The target is a coat protein from the Fiersviridae, a family of RNA bacteriophages, and is modelled with this sequence: MGQQVNITVFDGAATPVSHTLVGEGIERMADGSLVARWKESLSAVPDYAQIRLTMTKRKLKSGVYRLSVRGEVPVMEAVGSQNSAGYTSPPKVAYVDTVDVTCFFHERSVLAGRRLVRQLVANVLGNISTSVAPVSTGPAPELIDQLIQVT

The starting design is a 74-residue minibinder: SDLEDFFKKGGADIAIFADFDGPITVVAIRFSSVPVDDDDDDDDGEEAYERARKKQQEEWDKFLDEVEEFIAKQ

Modelled complex:
Amino acid sequence: MGQQVNITVFDGAATPVSHTLVGEGIERMADGSLVARWKESLSAVPDYAQIRLTMTKRKLKSGVYRLSVRGEVPVMEAVGSQNSAGYTSPPKVAYVDTVDVTCFFHERSVLAGRRLVRQLVANVLGNISTSVAPVSTGPAPELIDQLIQVT
Amino acid sequence: SDLEDFFKKGGADIAIFADFDGPITVVAIRFSSVPVDDDDDDDDGEEAYERARKKQQEEWDKFLDEVEEFIAKQ
């Protein structure tokens, strides 16, 4: 059972800043994909330019699972120029930083194997060489390890 | 190698392959920064951003379809 719980992460800065990604629902696409979306909701950021997280589950005709996690972090331009009346134009998105992770797992794959691959990627990206207790709960571990998309 | 070249051409920065007496497992990871192109005189920043997001997603999905075909041939 995968509920679409909010996801809180920290940004890895020396003084960590938390970001809470609020669940926005699940969509079933025509090709059978289940797409779950989250978005931050900061009042100082235009709604279209909030940080986004997307998770997708699709079982291919071959029986392979195609699982995706995409993070999108837009970067705003500096403050816009003032007009003659002193109004400043709204800032625009200058570029977006994106991370895409896609896994293709055969339907015969087992939980322990999928968890190993997930943990390998996480530890390599985090440069972690010590023992770290696994976390098996939450939308991404449940998607990858258990093949359960939030509903 | 030819496999490394295939994934590099598709924009994957990290690829993991595993074969345990059976089906292949692939993980492909891309890190990207995509500028938002504002080439319209009355440009809506939201529309330009959504256009960039859509294009980036479509390009990655096209590559992933090619990975799917690669796996089917193994």

The site is mainly a β-sheet on the target. The binder's second strand pairs, backbone to backbone, with the target strand running from A94 to F104, and binder I29 and F31 reach V121 and L125 on a nearby target helix. The binder's second helix lies across the sheet, from target Y48 past the arginines R52, R70 and R66 to F104. All structures and binding effects described here come from computation, and none has been measured experimentally.

The first variant combines F17V, S32R and G45N, and is predicted to bind better than the starting design. Binder G45, in the second helix, only grazes target Y48 and K92. Asparagine supplies a small polar side chain that hydrogen bonds to Y48 and the backbone of V93, and packs against both residues and K92. Binder position 17 has no steady target contact before or after, and R32 keeps the backbone pairing with target T98. N45 is thus the likeliest source of the gain, though it is not tested alone. All three edits enter the running best.

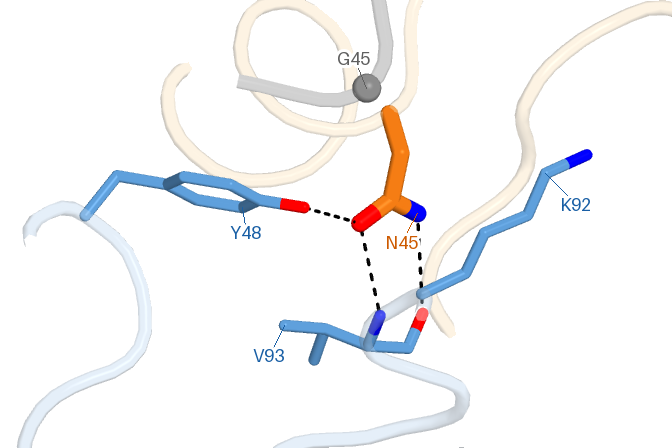
G45N beside target Y48, K92 and V93, with the old side chain in gray, the new one in orange and target residues in blue. The close-ups each come from a single predicted structure, whose polar contacts are dashed; the description keeps to bonds found in a majority of the models.

With V34L, P35Y and R53E, predicted affinity is essentially unchanged. On the binder strand, L34 adds packing against target V96, and Y35 against Y95. In the helix, glutamate turns a like-charge encounter with target R52 into a salt bridge, but gives up the bridge to E72 and now sits near that acid. Binder E50 also loses its bridge to R52. Gains and losses may cancel, and the edits are not kept.

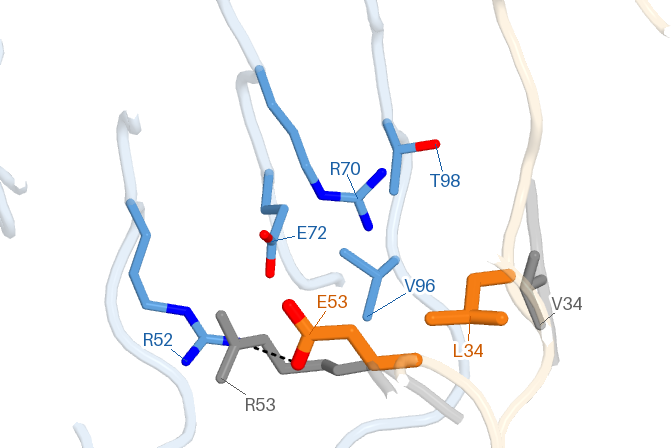
R53E and V34L with target R52, R70, E72, V96 and T98.

V67D is predicted to impair binding. Binder V67, late in the second helix, packs on target F104, whereas aspartate makes no steady contact. A short, charged side chain is a poor partner for an aromatic ring, which probably explains the decline. Other contacts shift too: binder F7 reaches F104, but the salt bridge from binder D61 to target R66 disappears. Valine stays.

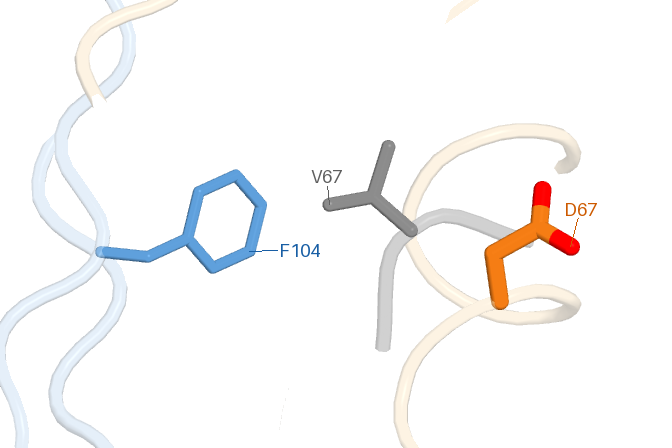
V67D beside target F104.

The variant carrying P23T ranks better and becomes the running best. At the start of the binder's second strand, proline packs against target H106 and R108. Threonine keeps the H106 contact and hydrogen bonds to R108, and it is also generally better suited to a strand. The new bond does not persist in later models, so it is an uncertain explanation for the gain.

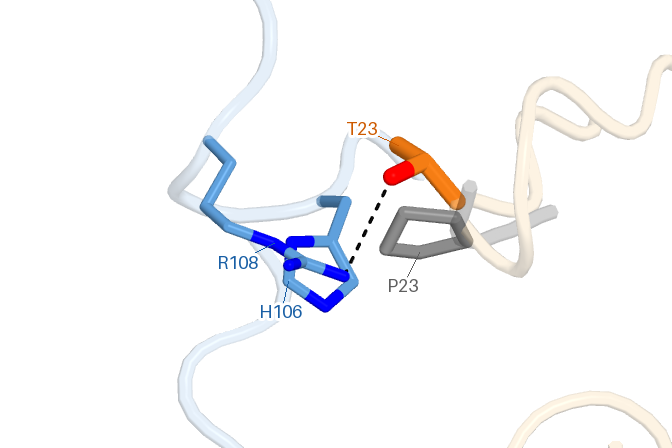
P23T with target H106 and R108.

Together, I14V, Y49F and W60Y lower predicted affinity sharply. Binder F49 retains the tyrosine's packing against target Y48, P74, V93 and V96. Y60 still lies against target D100 but lacks the tryptophan's hydrogen bond to T102. Shortening I14, in the first strand, removes a glancing contact with target L125, and binder F31 loses that residue as well. Looser packing around L125 may contribute, but these modest changes do not clearly account for so large a drop. The variant is discarded.

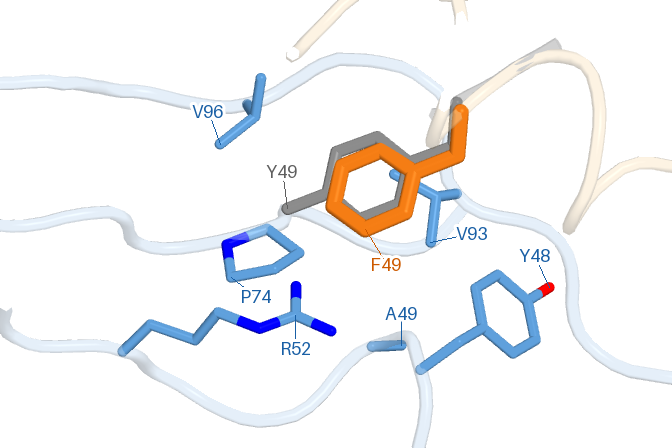
Y49F among target Y48, A49, R52, P74, V93 and V96.

The pair F31A and E46L is predicted to be deleterious. Binder F31 reaches from the paired strand to target V99 and L125, while alanine only brushes T98 and V99. Nearby, binder I29 loses target V121, and binder R30 loses its salt bridge to D100. Since L46 packs on target Y48 as the glutamate does, removal of the large hydrophobic ring is the more plausible cause. Neither edit is retained.

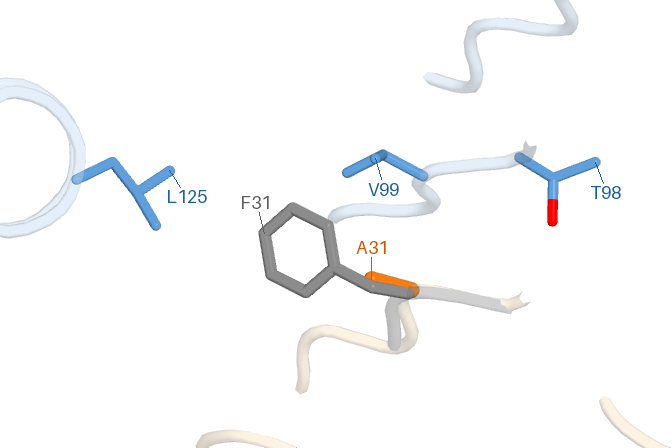
F31A with target T98, V99 and L125.

A variant with V26W, V36D and Y49V ranks far worse and is set aside. The complex cannot be modelled with confidence, so the new contacts are unknown. In the running best, binder V26 packs on target F104, V36 on V93 and A94, and Y49 on Y48, P74, V93 and V96. Adding bulk at the first position, adding charge at the second and removing the ring at the third could each disturb a hydrophobic contact, and their effects cannot be separated.

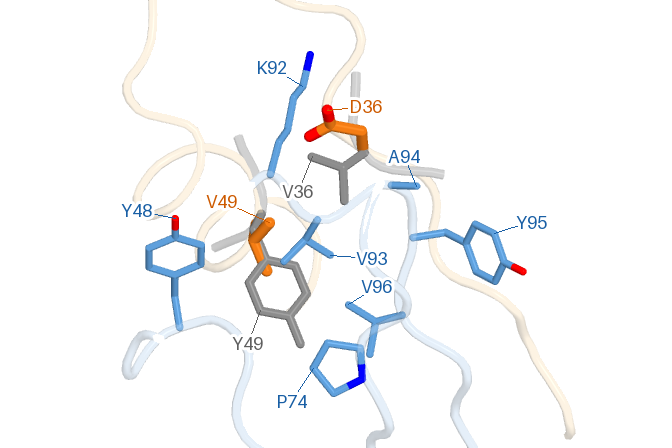
Y49V and V36D with target Y48, P74 and K92 to V96.

S33R and Q56D are jointly predicted to improve binding. On the strand, serine's hydrogen bond to target D97 becomes a salt bridge, and the longer arginine also packs on Y95, as binder P35 now does. In the helix, D56 exchanges the glutamine's hydrogen bonds to target R70 and T98 for a salt bridge with R70. Each edit places a charge against its opposite, which seems to outweigh the proximity of D56 to target D100 and the loss of the bond between binder W60 and target T102. Both are carried forward, their separate shares unknown.

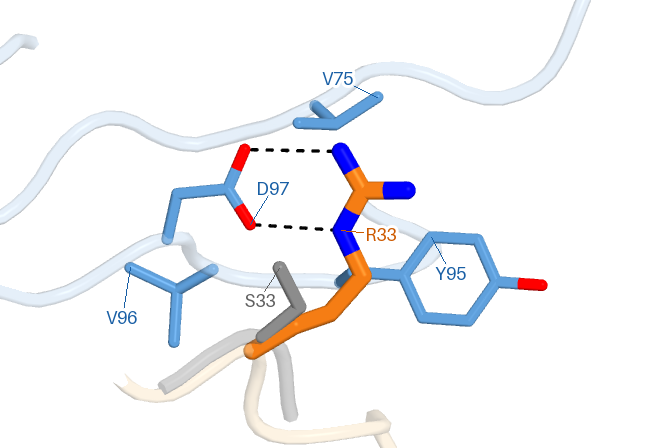
S33R with target V75, Y95, V96 and D97.

Predicted affinity decreases steeply with G10A, T23L and R33P, which are not adopted. Binder position 10 makes no steady target contact with either residue, and L23 packs on target H106 and R108. P33 still touches target Y95 but cannot form the salt bridge to D97. Proline also lacks an amide hydrogen and restricts the backbone, so it may distort the paired strand. Consistent with this, binder I29 and F31 lose their contacts with target V121 and L125.

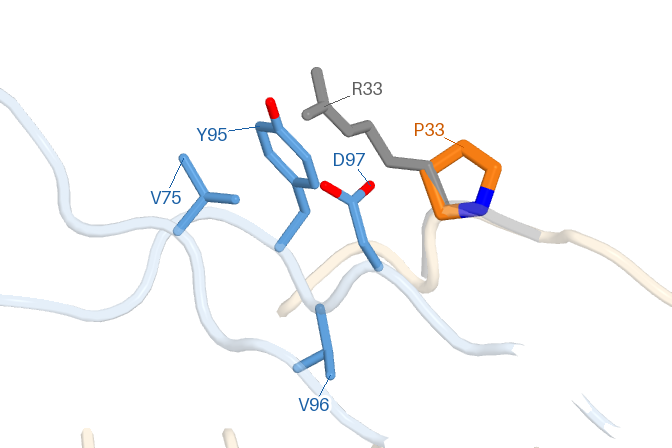
R33P with target V75, Y95, V96 and D97.

On its own, R53E is predicted to be neutral. Binder R53 bridges to target E72 while lying close to R52. This time the glutamate bridges to target R70, but it again lies close to E72. With both charges present on this part of the target, either sign appears to meet one attraction and one repulsion. The running best keeps its arginine.

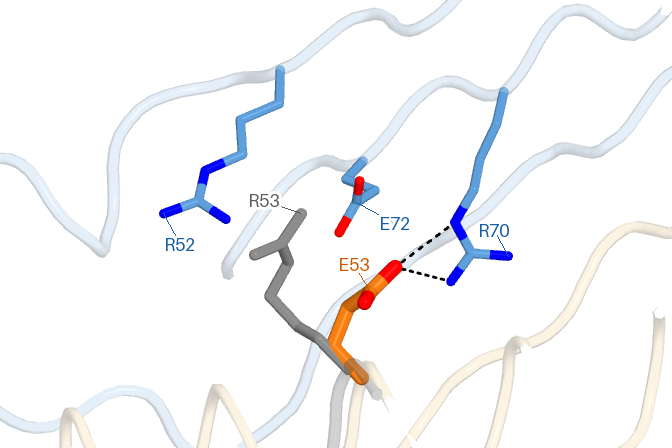
R53E among target R52, R70 and E72.

F20L with T23L ranks about the same as the running best and does not replace it. Binder position 20, in the first strand, has no steady target contact in either form. L23 packs on target H106 and R108, where threonine now touches only H106. Binder F31 loses target L125, so that loss need not by itself be costly. The tolerance of leucine also suggests that the earlier steep decline came from R33P or G10A.

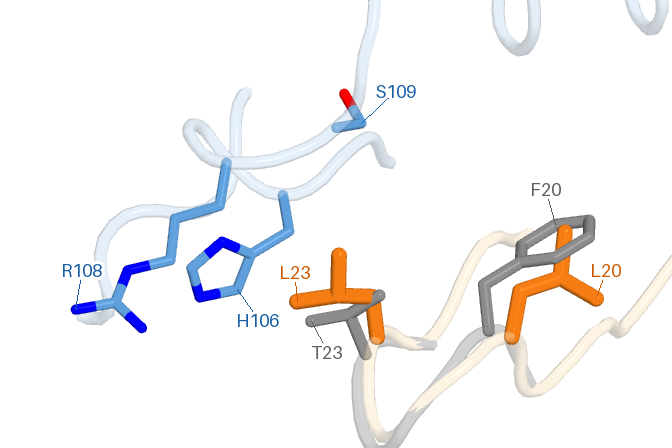
T23L and F20L with target H106, R108 and S109.

Combining T23L with E47A and Q57I likewise leaves predicted binding about level. L23 again reaches target R108, and binder position 47 makes no steady contact before or after. In the second helix, I57 preserves the glutamine's packing against target R70 but gives up its hydrogen bond, while binder W60 regains its bond to target T102. The polar contact at position 57 appears dispensable in this setting. None of the edits is carried forward.

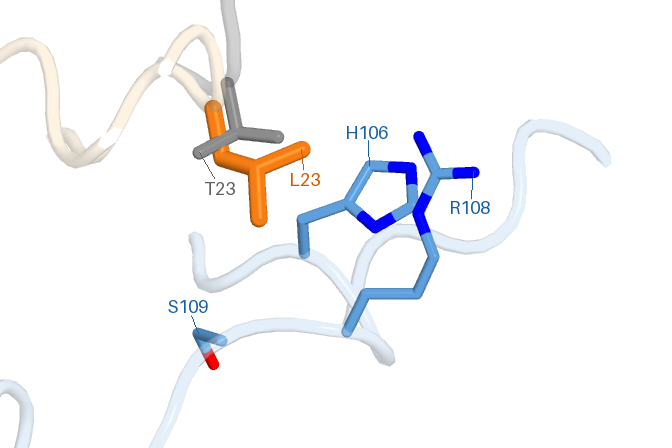
T23L with target H106, R108 and S109.

No clear change in predicted affinity follows from E50V and R53D. Valine removes the salt bridge between binder E50 and target R52 and makes no steady contact in its place. D53 behaves much like the glutamate before it, bridging to target R70 while sitting near E72. These charged pairs seem to contribute little on balance, perhaps because water competes for them. The running best is unchanged.

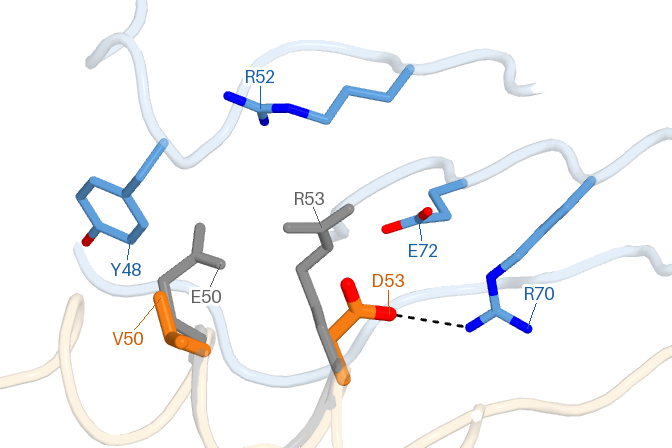
R53D and E50V with target Y48, R52, R70 and E72.

The single edit E46R is predicted to have no appreciable effect and is not kept. Glutamate and arginine at this binder helix position both pack against target Y48, as leucine does in an earlier variant. The contact probably uses the hydrocarbon portion of the side chain, leaving its charge unimportant.

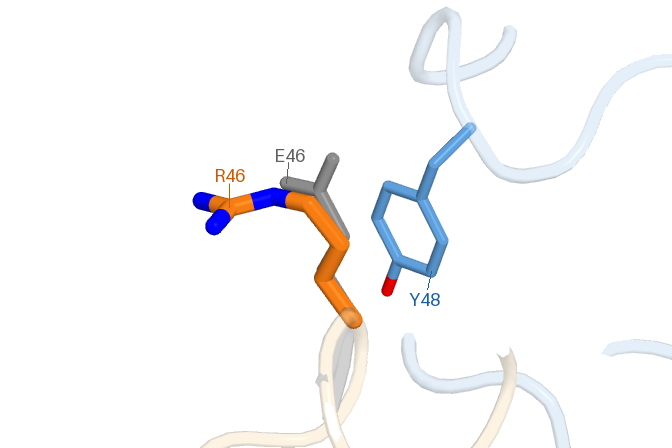
E46R beside target Y48.

The variant with V26E and Q57M is predicted to bind much worse. Binder E26 maintains the backbone pairing with target F104 but loses the valine's packing on the ring. M57 packs on target R70 without a hydrogen bond, much as the tolerated isoleucine does. Suspicion therefore falls on V26E, which, like V67D, introduces an acid where a hydrophobic side chain covers F104. Both edits are dropped.

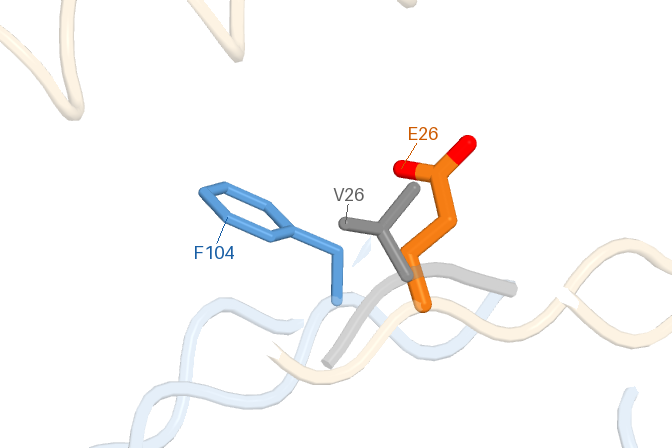
V26E beside target F104.

V26M with F31Y is also predicted to impair binding severely and is not retained. Binder M26 keeps both the backbone pairing and the packing with target F104. Y31, however, loses target L125 and only skims T98 and V99, while binder I29 loses V121, much as with F31A. The added hydroxyl may fit poorly in this hydrophobic space, although replacing a strand-favoring valine with flexible methionine could also contribute.

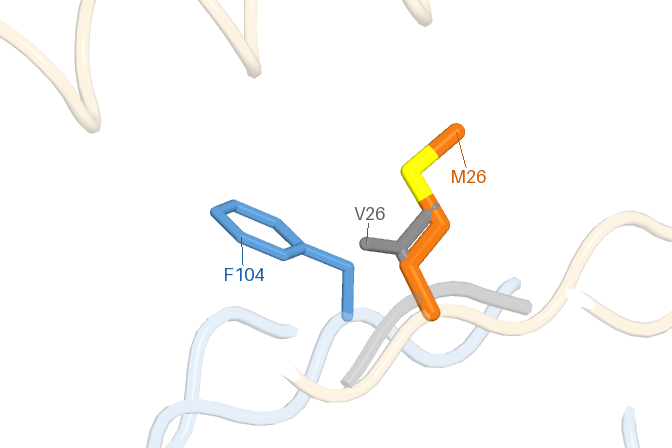
V26M beside target F104.

The best design overall carries F17V, P23T, S32R, S33R, G45N and Q56D. It ranks far better than the starting design, and its interface is predicted with confidence. Its sequence is: SDLEDFFKKGGADIAIVADFDGTITVVAIRFRRVPVDDDDDDDDNEEAYERARKKDQEEWDKFLDEVEEFIAKQ

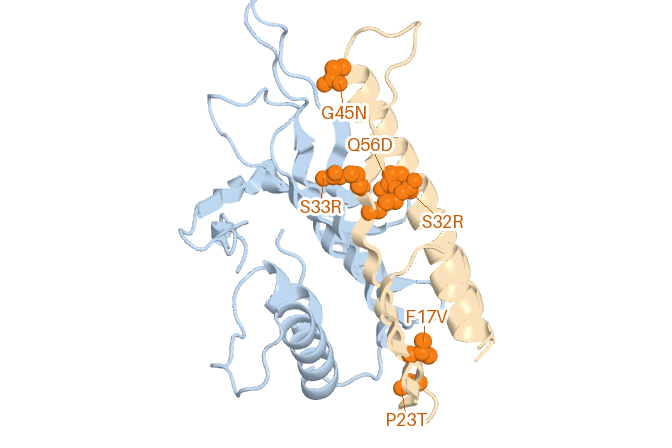
The final complex, with the target in pale blue, the binder in pale orange and side chains that differ from the start as orange spheres.

Against this target, the predictions favor a binder strand that pairs with A94 to F104 and carries hydrophobic side chains, notably V26 against target F104, and I29 and F31 toward target V99, V101, V121 and L125. They also favor a helix that covers F104 with V67, L64 and I71 and places an aromatic Y49 among target Y48, P74, V93 and V96. Around this core, the preferred polar residues are threonine at binder position 23 near H106, asparagine at 45 near Y48 and V93, arginine at 33 opposite D97, and aspartate at 56 opposite R70. Of these, only the threonine is tested alone, and leucine serves about as well. Binder positions 46, 50, 53 and 57 tolerate the substitutions tried.

The predictions most directly disfavor an acid at position 67, beside F104. From combined edits, they also argue against replacing V26 or F31 and against proline at position 33 in the paired strand, and they suggest caution in altering I14, V36, Y49 or W60.